User: How does a nanobody grip a mostly helical surface where hydrophobic side chains lie among charged ones? That is the problem posed by this YdhG-like domain-containing protein from Arthrobacter.

Target: MNEPSPAVDTLLERSDHPLRTTIMFLRTSILALPLPLGEHVKWNAPSYTHEGEDRVTFNLRPVDRVQLVLHRGAAVRDDVGTFVFADPSGLLAPITADRGTVGFTDLDDARAKQERFDALLLAWLQA

Starting nanobody: QVQLVETGGGLVQPGGSLRLSCAASGFTFSDYVMGWARQVPGKGLEWVSYIFPSGITVYQDSVKGRFTISRDNAKSTVYLQMNSLKPEDTAVYYCATFKLNYGSRSLFQSWGQGTQVTVSS

Expert: It has to cover greasy patches without stranding the charges beside them. All structures and outcomes here are computed, not measured. Numbering is sequential along each chain, not an antibody scheme. Mutations are always in the binder, and the parent is the best design so far.

User: In CDR2, F52 lies against target E115, D118, A119 and L122, and V58 against A119, L122 and A123. R105 in CDR3 meets target M1, T28 and L31 and hydrogen-bonds to the N2 backbone. Does F52R/V58I/R105Y strengthen binding?

Expert: No, predicted binding gets much weaker, and the mutant has no reliable placement. Replacing a central ring with a charge may be costly, but the mutations cannot be separated.

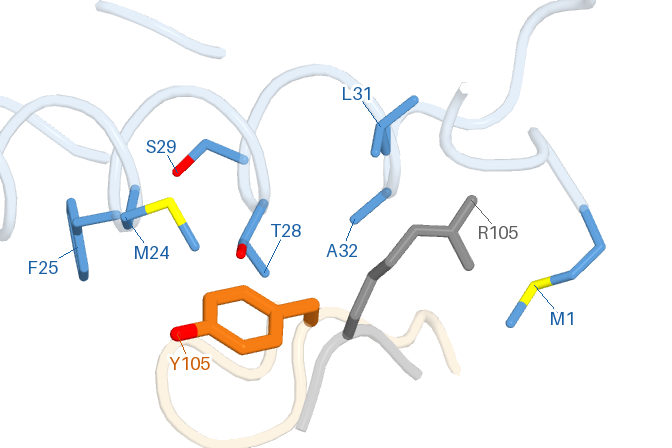
R105Y overlaid on the parent's pose near target M1, T28 and L31, with the old side chain gray, the new orange and the target blue. In every panel, a dashed line is a polar contact in that particular model; the description keeps to bonds found in a majority of the models.

User: Y50 in CDR2 touches target L122. In CDR3, L107 touches target P34, while Y102 contacts F25 and Q114 and hydrogen-bonds to D118. Which way does Y50S/Y102M/L107V shift affinity?

Expert: Sharply downward, by prediction. No convincing complex emerges, perhaps because shrinking these side chains removes too much packing surface.

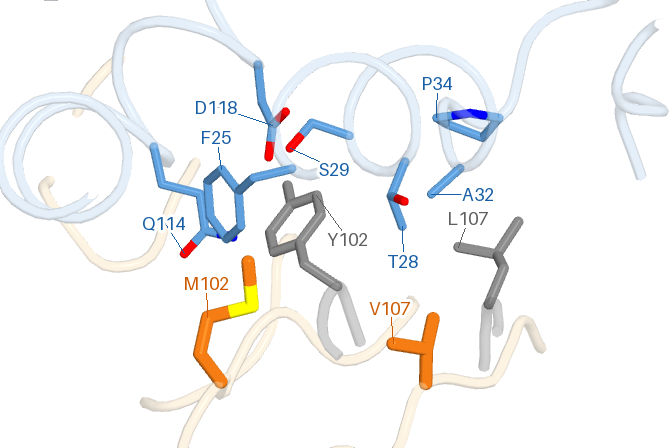
Y102M/L107V overlaid on the parent's pose, with target F25, P34 and D118.

User: Y50 and F52 both rest on target L122. Would Y50L/F52L tighten or loosen the grip?

Expert: Loosen it greatly, the model predicts, leaving the binding mode uncertain. Leucine is still hydrophobic, so ring size or shape probably matters.

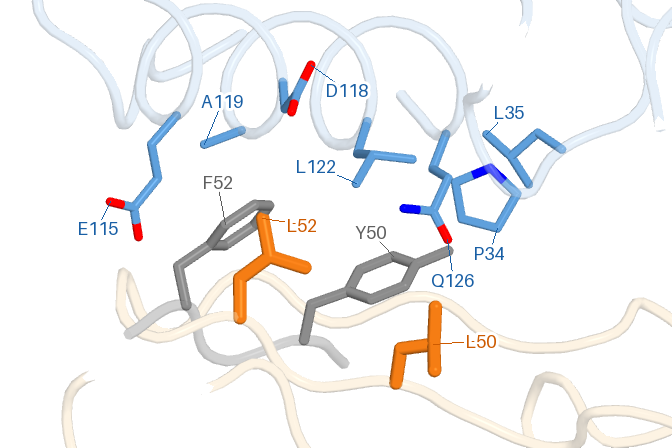
Y50L/F52L with target D118, A119 and L122.

User: L100 in CDR3 sits against target A32 and D118. How does L100R rank against the parent?

Expert: Above it in predicted binding, so it becomes the parent. R100 forms a salt bridge with target D118, hydrogen-bonds to the S29 backbone and packs against S29 and A32. Binder I56 also reaches target P88. Arginine probably suits this spot because it packs with its long stem while pairing with an acid that leucine could only cover.

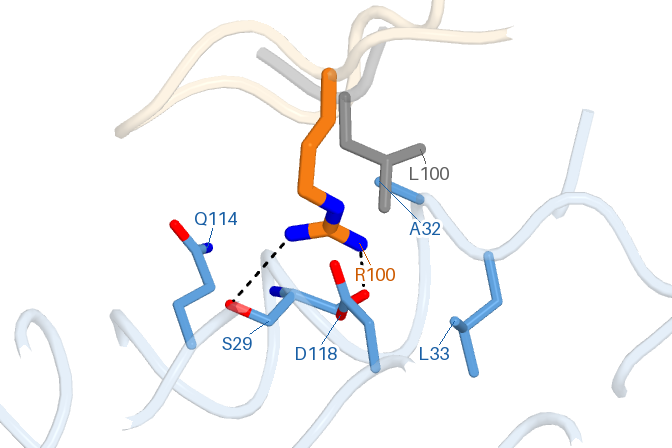
L100R with target S29, A32 and D118.

User: Beside the F52 ring, S54 hydrogen-bonds to target E115 through both backbone and side chain. Is F52K/S54Q an upgrade?

Expert: No, a large predicted downgrade, with no trustworthy docking. Lysine might seem suited to the nearby acids, but any attraction apparently fails to offset losing the ring, the serine or both.

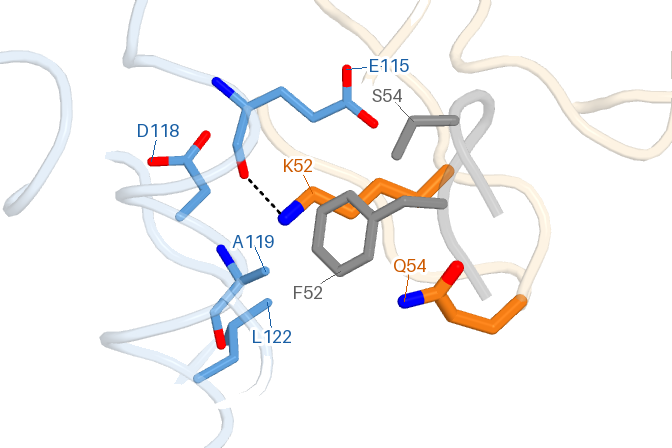
F52K/S54Q with target E115, D118 and L122.

User: R100 links target S29 and D118, and Y102 now leans on target Q114. Does R100H/Y102L improve the hold?

Expert: No, computed binding weakens. H100 contacts target E115 and makes a backbone hydrogen bond to Q114, while L102 only grazes Q114. Binder I56 and R105 lose target P88 and P4, respectively. Histidine, shorter and mostly neutral, gives up the salt bridge, which plausibly contributes.

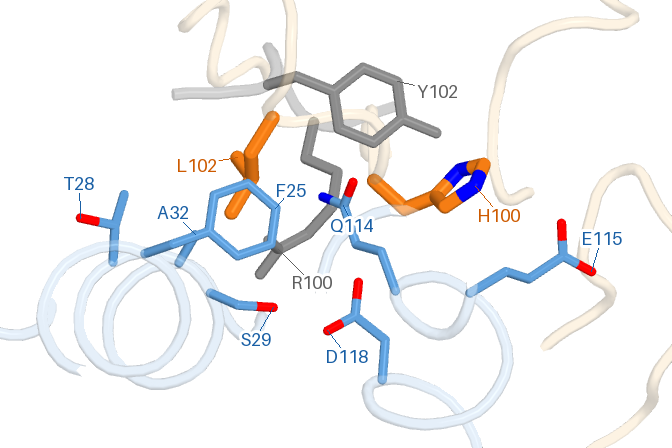
R100H/Y102L with target S29, Q114 and D118.

User: F52 and R100 both meet target D118. Where does F52N/R100N send affinity?

Expert: Far downward in the predictions, and the binder finds no settled position. Asparagine offers neither the ring's surface nor arginine's reach and charge, and either loss could matter.

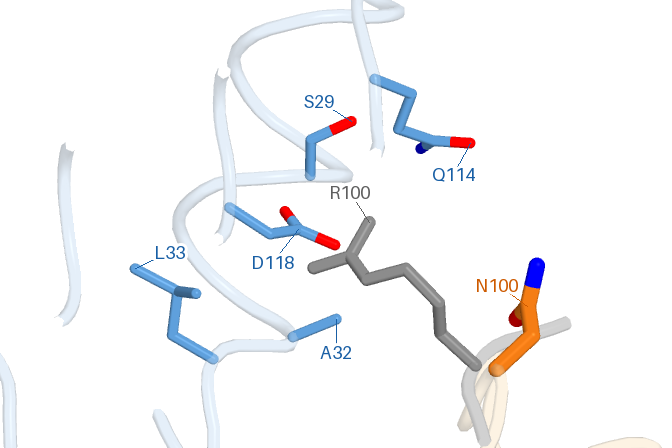
R100N overlaid on the parent's pose, with target S29, A32 and D118.

User: L107 rests on target P34. Would L107V alone tighten or loosen things?

Expert: It is expected to loosen them. V107 touches target A32 instead of P34. Valine is shorter and branches nearer the backbone, so it may fill this space less well.

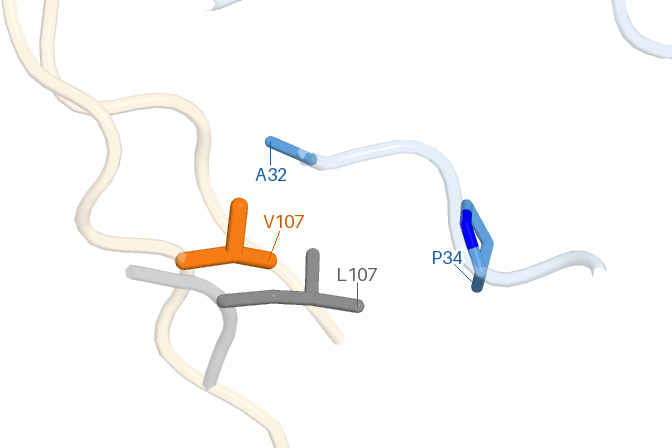
L107V with target A32 and P34.

User: Where does Y50L rank by itself, given that tyrosine's contact with target L122?

Expert: Far below the parent in modelled binding. L50 still touches target L122, but binder F52 loses that contact and binder I56 loses target P88. The tyrosine may help position its neighbors. This mutation could also account for much of the Y50L/F52L result.

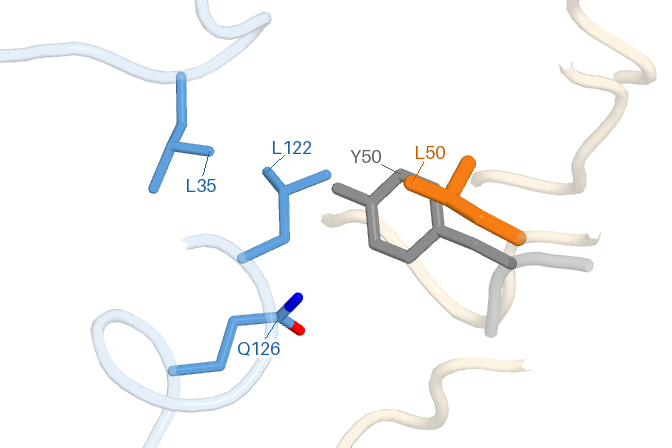
Y50L with target L35, L122 and Q126.

User: In CDR3, N101 has no lasting target contact, and S104 just brushes target T28 and A32. Is N101D/S104T an upgrade?

Expert: Yes, a predicted upgrade, and both mutations carry forward. D101 and T104 touch no more than their predecessors, although binder V58 gains target P88. The local contacts don't explain the improvement.

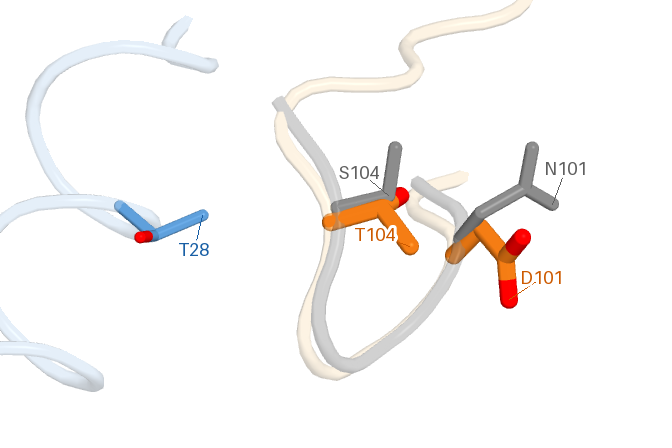
N101D/S104T with target T28.

User: R100 pairs with target D118, while R105 contacts target P4, T28 and L31 and the N2 backbone. Does R100L/R105G strengthen binding?

Expert: No, it is predicted to be much weaker. L100 retains only target A32, G105 skims M1, and binder V58 loses target P88. Undoing the favorable L100R is a likely cause, though R105G is not tested alone.

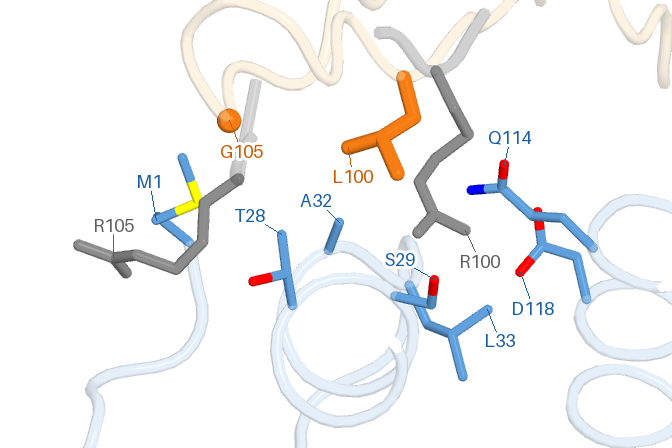
R100L/R105G with target M1, S29 and D118.

User: V58 contacts target P88, A119 and A123, K99 in CDR3 has no steady partner, and R100 holds its salt bridge. Which direction does V58L/K99D/R100L take affinity?

Expert: Steeply down, as modelled. L58 trades target A119 for L122, D99 stays unengaged, and L100 lies against D118 without pairing with it. Binder I56 moves from target P88 and R116 to A119, and binder F98 loses target L122. The missing arginine is again a suspect.

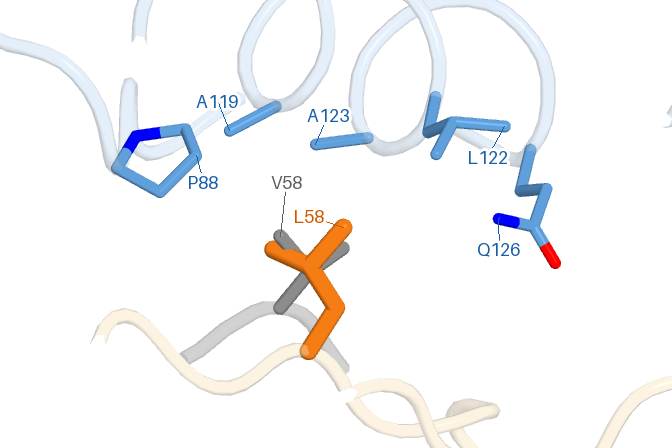
V58L with target P88, A119, L122 and A123.

User: V33 in CDR1 makes no consistent contact, R105 reaches the target's N-terminus, and Q109 in CDR3 grazes target P34. Would V33T/R105G/Q109K tighten or loosen the grip?

Expert: Tighten it, by prediction, making this the parent. T33 remains unengaged, G105 lightly brushes target F25, T28, S29, A32 and Q114, and K109 skims A32 and P34. Binder W47 and V58 gain target L122, and binder Y50 gains P34, while contacts with target R116 and A123, and R100's with A32, disappear. The binder may be settling differently, with no single mutation clearly responsible. R105 is dispensable here, which points further toward R100L in the R100L/R105G result.

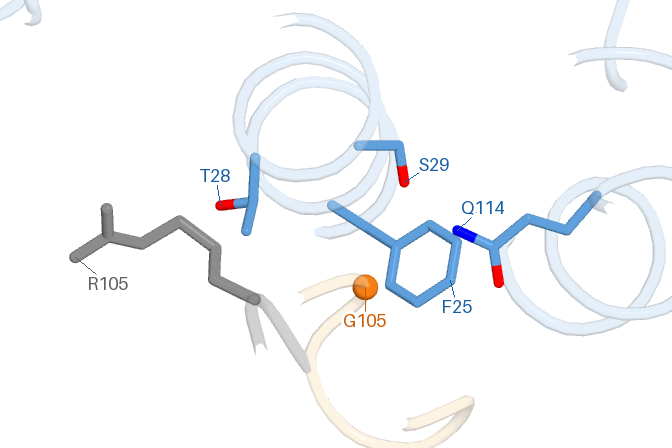
R105G, with the old binder overlaid on the new pose, beside target F25, T28, S29 and Q114.

User: Along CDR3, G103 makes a backbone hydrogen bond to target R111, G105 has only those light contacts, and S106 grazes target T28. How does G103R/G105S/S106T rank?

Expert: Above the parent in predicted binding, so it takes over. S105 packs against target F25 and S29 and hydrogen-bonds to S29, while T106 still grazes T28. R103 keeps the backbone bond despite bringing like charges together. Binder Y102 now packs on target R111 and shifts its backbone bond from R111 to Q114, which binder R100 stops touching. The serine's snug polar fit could explain the gain, but it is not isolated.

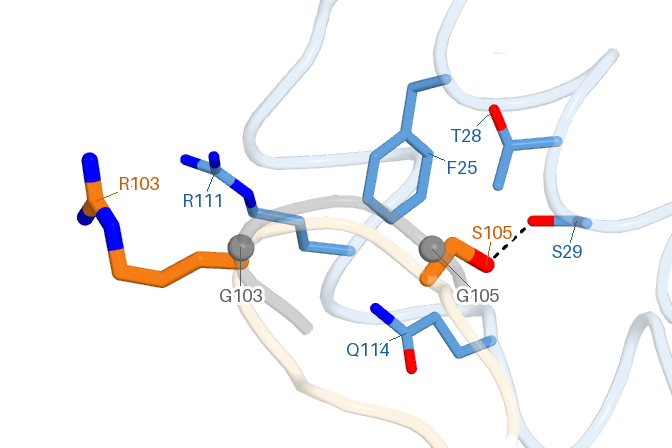
G103R/G105S with target F25, S29 and R111.

User: I56 in CDR2 now only skirts target P88, E115, R116 and A119. Is I56N an upgrade?

Expert: No, a large computed downgrade, without a dependable pose. Such light contacts don't explain it, though isoleucine may support the loop or shield the interface edge from water.

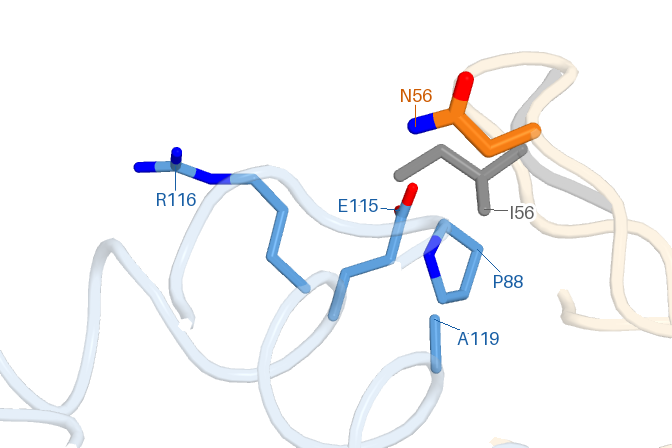
I56N overlaid on the parent's pose, with target P88, E115, R116 and A119.

User: S54 hydrogen-bonds to target E115, D101 brushes Q114, and R103 sits by the like-charged R111. Does S54K/D101T/R103Y strengthen the hold?

Expert: No, predicted binding falls greatly. K54 keeps the backbone bond to target E115 but merely packs with its side chain. T101 still brushes Q114, and Y103 keeps its backbone bond while packing on R111. Binder F52 and I56 gain packing, but binder Y102 loses its bond to target Q114. Lost hydrogen bonds may outweigh the added contact and relieved repulsion.

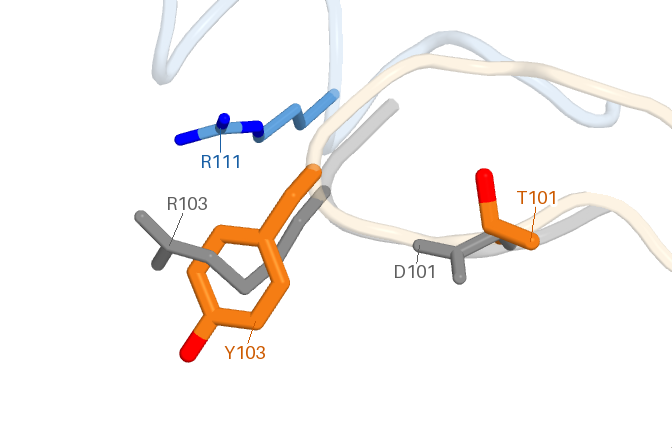
D101T/R103Y with target R111.

User: Which design comes out best, and what does this target want?

Expert: The G103R/G105S/S106T mutant, with a confidently modelled interface and far better predicted binding than the start. Altogether it carries V33T/L100R/N101D/G103R/S104T/R105S/S106T/Q109K.

Final nanobody: QVQLVETGGGLVQPGGSLRLSCAASGFTFSDYTMGWARQVPGKGLEWVSYIFPSGITVYQDSVKGRFTISRDNAKSTVYLQMNSLKPEDTAVYYCATFKRDYRTSTLFKSWGQGTQVTVSS

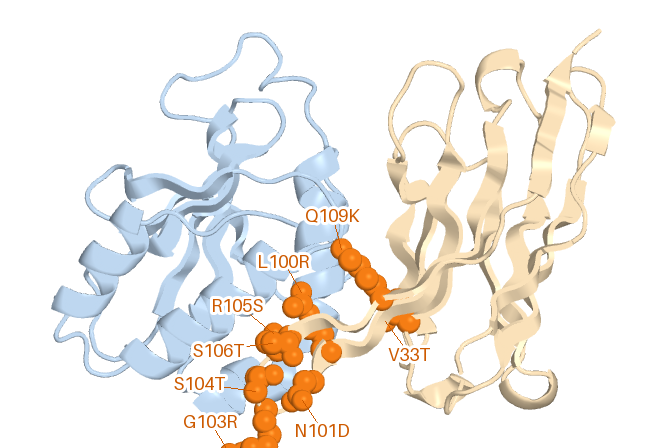
The final complex, target pale blue and binder pale orange, with side chains changed from the start as orange spheres.

The predictions favor hydrophobic cover over target A119 and L122, supplied by binder Y50, F52 and V58, with framework W47 extending it toward target Q126. Nearby charges suit well-placed polar partners: binder R100 for target D118 and the S29 backbone, and binder S54 for target E115. CDR3 adds S105 against target F25 and S29, backbone bonds from Y102 and R103 to target Q114 and R111, and F98 and L107 over target P34 and A32.

The clearest evidence supports arginine at binder position 100, tyrosine at 50, isoleucine at 56 and leucine at 107, while F52 and S54 are tested only in combinations. The predictions argue against trading the CDR2 rings for smaller or charged residues, giving up the salt bridge, or assuming that a lightly touching hydrophobic residue can safely become polar.